Side-chain changes in a minibinder against an anti-sigma factor antagonist

The target is an anti-sigma factor antagonist from the Terrabacteria group.

Target sequence: MEIITKTEGNKATMEISGWLDTQTAPQLGEALSGLEDSITSLVFDFTNLEYISSAGLRQVIVAYKKMAQKDGFKIINVSDEVYDVFSLTGFDSKIDIQKK

Starting binder sequence: SKEGQLQEAIREMYRVLAEFPPELARRFLKFIQDDLKIIAERVAEEAKQHPEGAIDFLLSLATQVVKSFIVVLRFVLEIINQ

This is the structural model for those sequences.
Amino acid sequence: MEIITKTEGNKATMEISGWLDTQTAPQLGEALSGLEDSITSLVFDFTNLEYISSAGLRQVIVAYKKMAQKDGFKIINVSDEVYDVFSLTGFDSKIDIQKK
Amino acid sequence: SKEGQLQEAIREMYRVLAEFPPELARRFLKFIQDDLKIIAERVAEEAKQHPEGAIDFLLSLATQVVKSFIVVLRFVLEIINQ
Repeated sequence: MEIITKTEGNKATMEISGWLDTQTAPQLGEALSGLEDSITSLVFDFTNLEYISSAGLRQVIVAYKKMAQKDGFKIINVSDEVYDVFSLTGFDSKIDIQKK
Repeated sequence: SKEGQLQEAIREMYRVLAEFPPELARRFLKFIQDDLKIIAERVAEEAKQHPEGAIDFLLSLATQVVKSFIVVLRFVLEIINQ
């Protein structure tokens, strides 16, 4: 799994590739903890994300809650297979999740 | 113990699942079972090369999966209860 974080002003975009699972989710957790307080808007770019597990969904919750009182959080470029996980869990009713 | 930590996590998971409609709880149980199966397959493959400590490693990963799942379940309950 690879995370590339790009920031412009108060907005951060995290490009997340590969498998987001129990063994790799801590890497995303560390990236989220490392965001500067000046970041008020967060985007997950799932263009190359192949798989997401319960541990990955937990980190999505962390990201959502971190930005809930700021300018917000969204997920973009989600494949059909990964989107089905969000739909199953109801995450798409709370989080702006956009398919490819 | 690692076994005891897993047992406690599983008990808490079932307590939270008891608050769900039965059909939704079954779908969530299927999801976590698939999650755990993938972890077990990965650990089993690594254990063929390095068998020592593999059981403790599996128990630790399984506990992490269950704890993460509980966080997900509680988030979904907040959605349902609104």

Every structure and every effect on binding described here comes from computation, not from experiment.

Introducing F31Q into the starting binder is predicted to lower binding. In the binder's second helix, F31 rests against target S54, L57 and V85, whereas the glutamine cannot be placed reliably. A polar amide is probably a poor match for this largely hydrophobic patch, and the starting design remains the baseline.

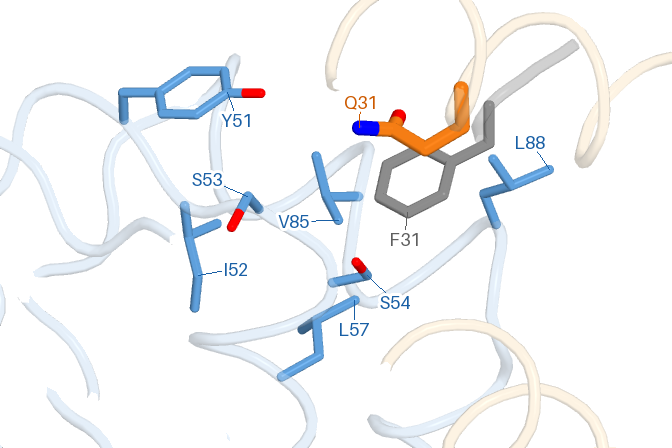
F31Q near target S54, L57 and V85, with the old side chain in gray, the new one in orange and target residues in blue. The close-ups each come from a single predicted structure, whose polar contacts are dashed; the discussion ignores those that don't recur across predictions.

In the S68D variant, predicted recognition of the target improves over the baseline. The serine, in the binder's third helix, lies against target S54 and A55. Aspartate keeps those contacts and adds a salt bridge to target R58, the likely source of the gain. The change is carried forward.

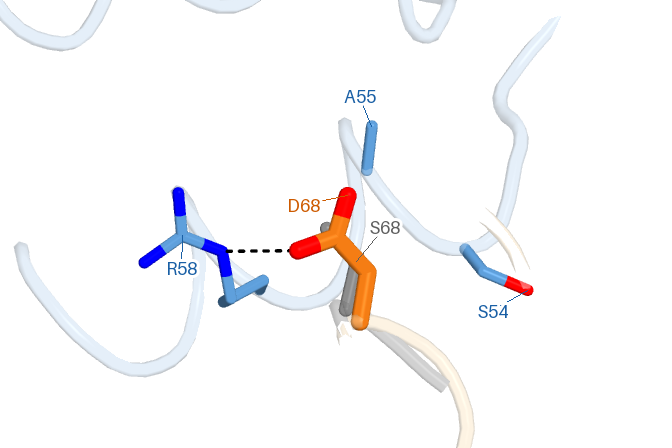
S68D with target S54, A55 and R58.

The verdict on D68Y is much poorer predicted binding. Tyrosine still meets target A55 and R58 but loses S54 and the salt bridge. A bulky neutral ring seems no substitute for a compact carboxylate beside the arginine, so D68 stays.

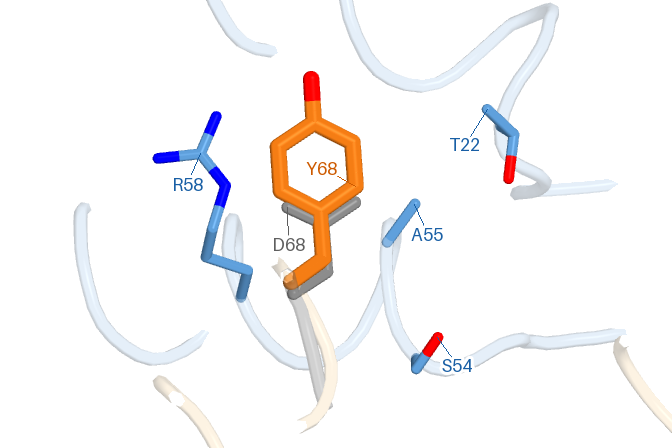
D68Y with target T22, S54, A55 and R58.

Variant V72L brings a large loss of predicted affinity. The valine, in the binder's third helix, fits against target L57 and F91, while the position of the leucine is uncertain. Both are hydrophobic, which suggests a problem of size or branching. Valine is retained.

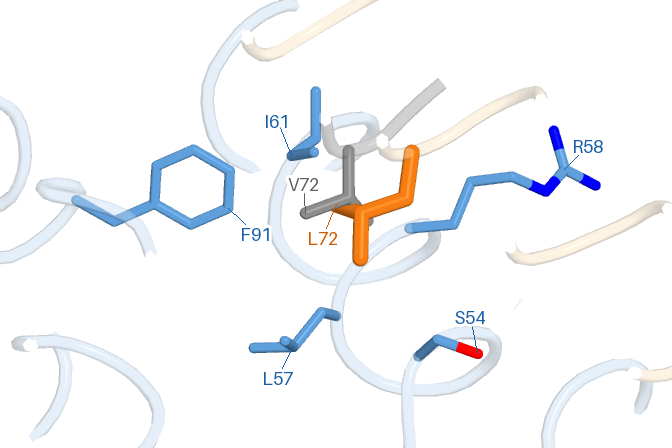
V72L beside target L57, I61 and F91.

With F31D, the modelled binder appears to hold the target far less tightly. The baseline phenylalanine touches target S53, S54, L57 and V85, but aspartate makes no lasting contact. Nearby, binder D35 loses its hydrogen bond to the backbone of target S54, and binder I38 leaves target Y51. A charge at this hydrophobic patch may unsettle the neighboring helical turns, and the change is dropped.

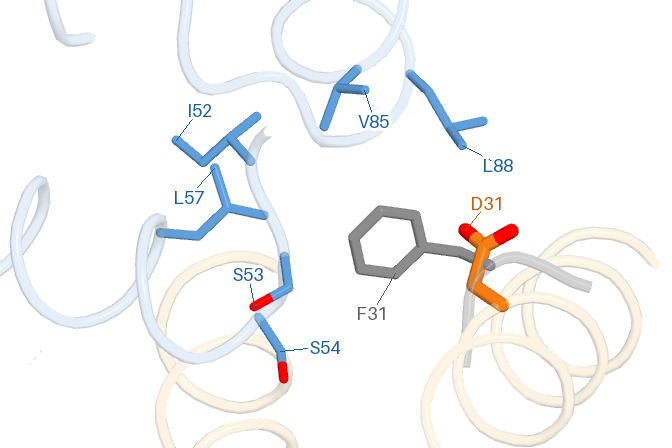
F31D near target S53, S54, L57 and V85.

Introduce V72H and the result is a steep decline in computed binding. Valine's contacts with target L57 and F91 give way to a histidine with no well-defined placement. The ring is plausibly too large for this site, and its polarity may add to the cost. The baseline stands.

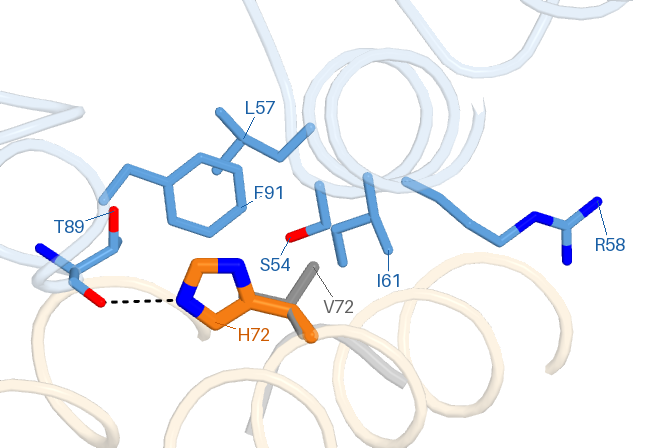
V72H beside target L57, T89 and F91.

Introducing D35E is expected to raise binding greatly. In the binder's second helix, aspartate touches target S53 and hydrogen-bonds to target Y51 and to the side chain and backbone of S54. Glutamate keeps the serine interactions and also lies snugly against S54, though the Y51 bond disappears and binder F31 loses contact with both serines. The extra methylene may let the carboxylate reach S54 with better geometry, but the contacts alone do not explain so large a gain. E35 joins D68 in the baseline.

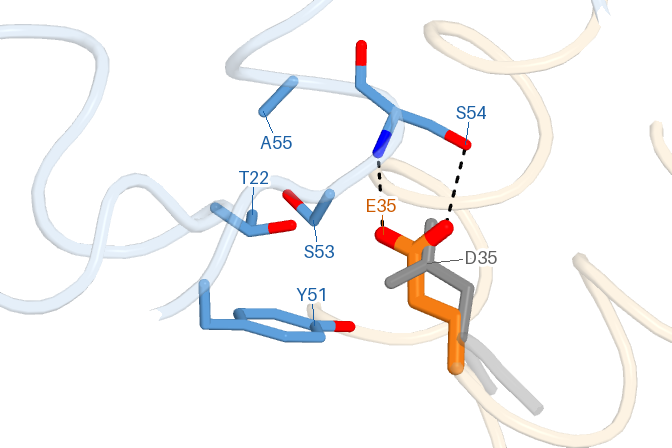
D35E with target Y51, S53 and S54.

In the V72Y variant, predicted recognition is far poorer than in the baseline. Tyrosine retains target L57 and F91 and reaches I61 and T89 as well. Elsewhere, binder F69 gains target S54 and binder Q64 loses target T22. The ring may force the helix to sit differently, offsetting its added contacts, and it is not kept.

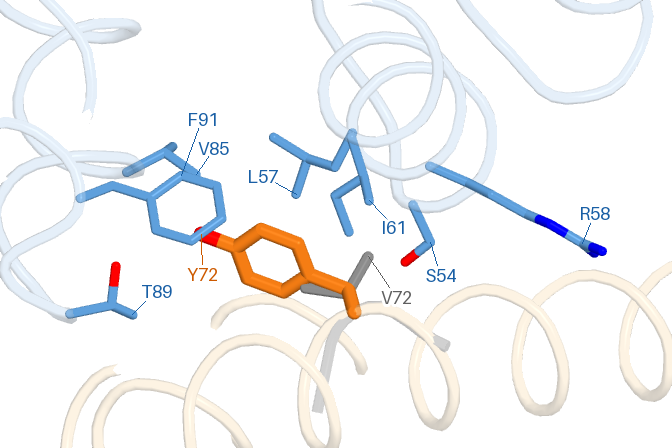
V72Y among target L57, I61, T89 and F91.

For E35T, the prediction comes down to much poorer binding. Threonine only grazes target Y51 and S53, and glutamate's hydrogen bonds to target S54 are gone, presumably because the short hydroxyl side chain cannot reach. That serine instead meets binder F69 and hydrogen-bonds to the backbone of binder V65, without making up the loss. E35 stays.

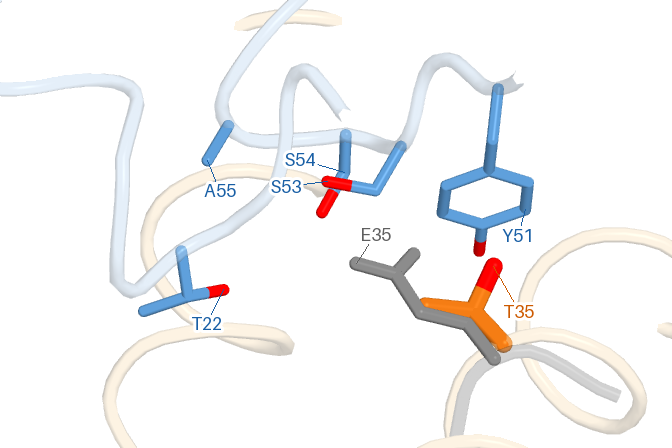
E35T with target Y51, S53 and S54.

Variant R42M leaves predicted affinity about level. Arginine, in the binder's second helix, leans on target W19 and forms a salt bridge with target D21; methionine exchanges these for contact with target Q23. This salt bridge therefore seems replaceable, but with no clear gain the baseline keeps R42.

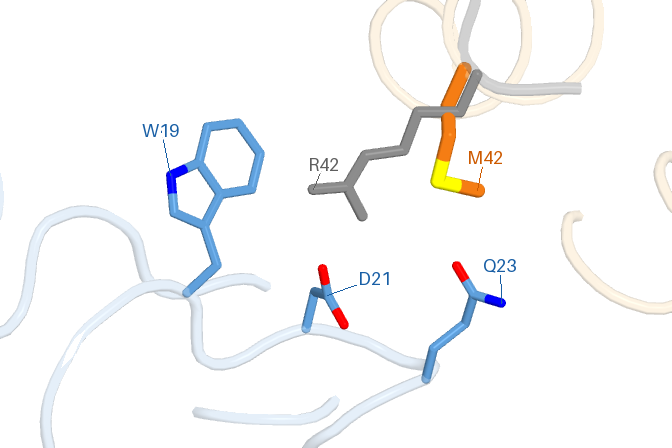
R42M with target W19, D21 and Q23.

With E35L, the binder is predicted to bind far less tightly. Leucine maintains contact with target S53, but its side chain cannot hydrogen-bond to S54, and binder I38 loses target W19. Binder V65 and F69 engage target S54 as they do in the threonine variant, again without rescue. This step points to a need for a well-placed carboxylate, and glutamate is retained.

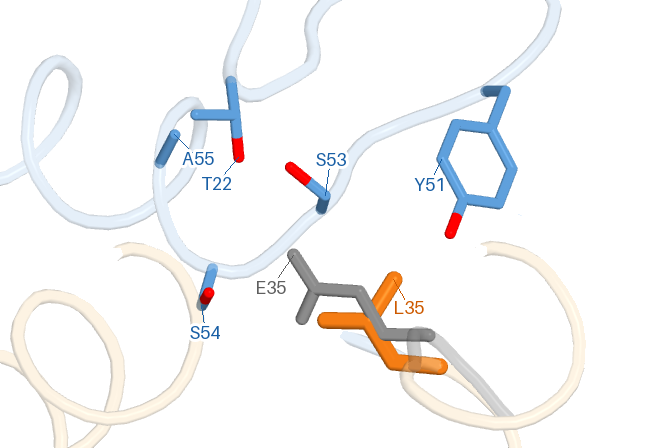
E35L near target Y51, S53 and S54.

Introduce V72W and predicted binding falls sharply. Tryptophan extends beyond valine's partners, target L57 and F91, to touch I61, F86 and T89. As with tyrosine, the wider reach probably reflects crowding of a space that valine already fills. The baseline is unchanged.

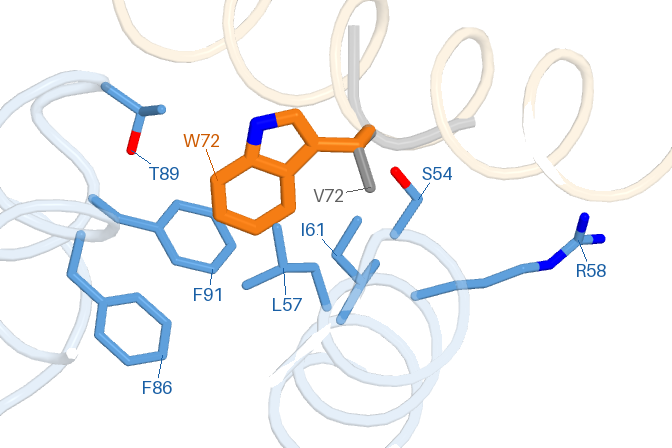
V72W among target L57, I61, F86, T89 and F91.

Introducing D68I is predicted to lower binding substantially. Isoleucine touches target S54, A55 and R58, just as aspartate does, but it cannot form the salt bridge. This strengthens the inference that the position depends on charge pairing, and D68 is kept.

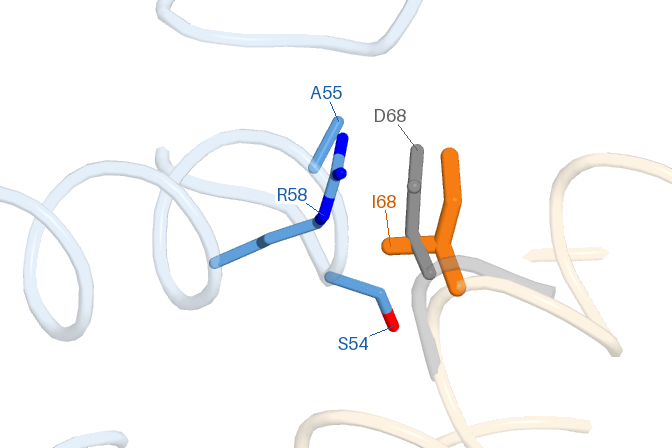
D68I with target S54, A55 and R58.

In the R42F variant, computed recognition is much poorer than in the baseline. Phenylalanine gives up target W19 and D21 and merely brushes Q23, while binder I38 also loses target W19. Since methionine forgoes the salt bridge at no evident cost, the likelier fault is a rigid ring that cannot adapt to this surface. R42 remains.

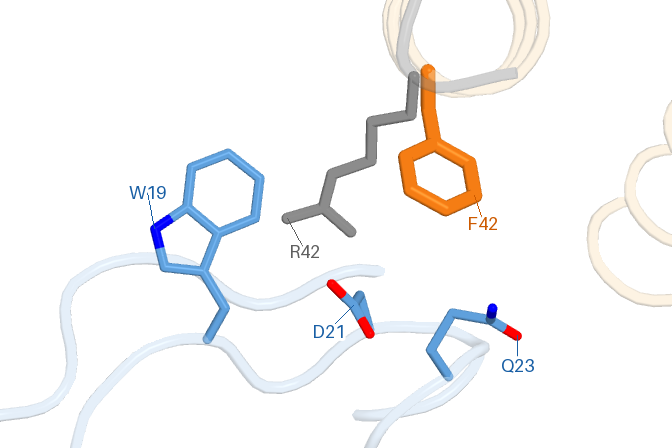
R42F with target W19, D21 and Q23.

The upshot of I38W is poorer predicted binding. Isoleucine, in the binder's second helix, spans the target loop residues W19 and Y51. Tryptophan holds only W19, perhaps because it is too bulky to settle against both. A new contact between binder V76 and target F91 does not compensate, and the change is set aside.

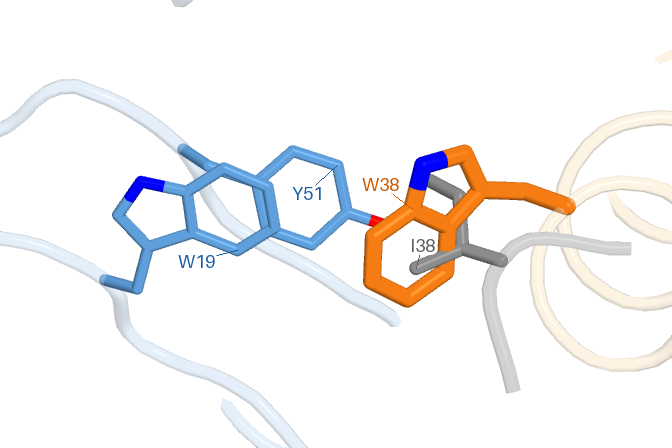
I38W with target W19 and Y51.

Variant F31M roughly matches the baseline in predicted affinity. Phenylalanine now rests on target L57 and V85, whereas methionine turns toward target L88 and T89, and binder F69 picks up target S54. A flexible hydrophobic chain can apparently find an alternative fit that glutamine and aspartate cannot. F31 stays in the baseline.

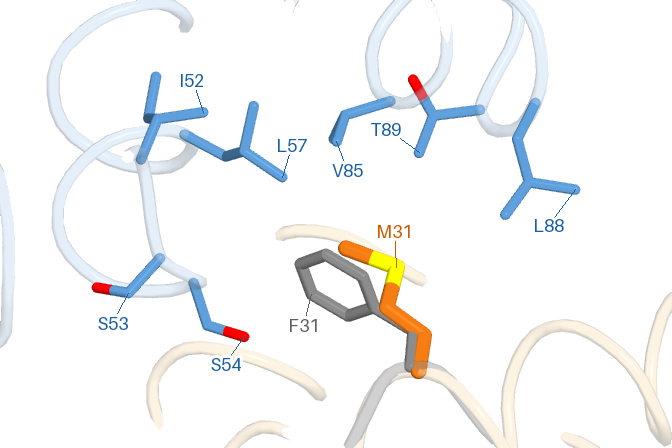
F31M near target L57, V85, L88 and T89.

With V65A, the modelled binder appears to hold the target more tightly. At this position in the third helix, valine and alanine alike only skim target T22 and S54. The new contacts arise elsewhere: binder F28 with target L88, binder L61 with target Q23, and binder F69 with target S54. The smaller side chain may let the helices settle more closely, although the F69 contact also occurs in poorer variants and is unlikely to explain the gain alone. The change is carried forward.

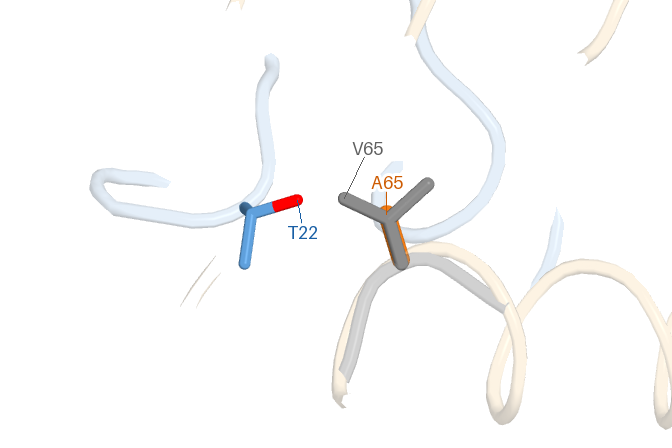
V65A beside target T22.

The best design overall combines D35E, V65A and S68D. Its predicted binding is far better than that of the starting binder, and its interface is modelled with confidence.

Final binder sequence: SKEGQLQEAIREMYRVLAEFPPELARRFLKFIQDELKIIAERVAEEAKQHPEGAIDFLLSLATQAVKDFIVVLRFVLEIINQ

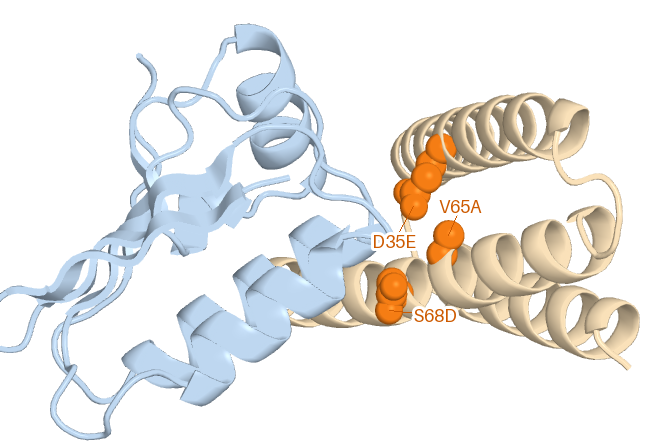
The whole final complex, with the target in pale blue, the binder in pale orange and the side chains that differ from the start as orange spheres.

The predictions favor a binder that presents two well-placed carboxylates to this target. Glutamate at binder position 35 hydrogen-bonds to the side chain and backbone of target S54, and aspartate, threonine and leucine all serve far less well. Aspartate at binder position 68 pairs with target R58 and is preferred to serine, and strongly preferred to isoleucine or tyrosine.

Around these polar anchors, the predictions favor hydrophobic side chains of suitable size. On the binder, that means valine at 72 against target L57 and F91, phenylalanine or methionine at 31 near target V85 and L88, isoleucine over tryptophan at 38 against target W19 and Y51, and alanine over valine at 65. Position 42 accepts the long, flexible chains of arginine and methionine. Binder F28, F75 and V76 extend the hydrophobic face, although no step tests them.

The choices to avoid, by these predictions, are a polar or negatively charged residue at binder position 31, a larger side chain at 72, phenylalanine at 42, and the loss of either carboxylate. Touching more of the target brings no expected benefit when a side chain is too big for its site.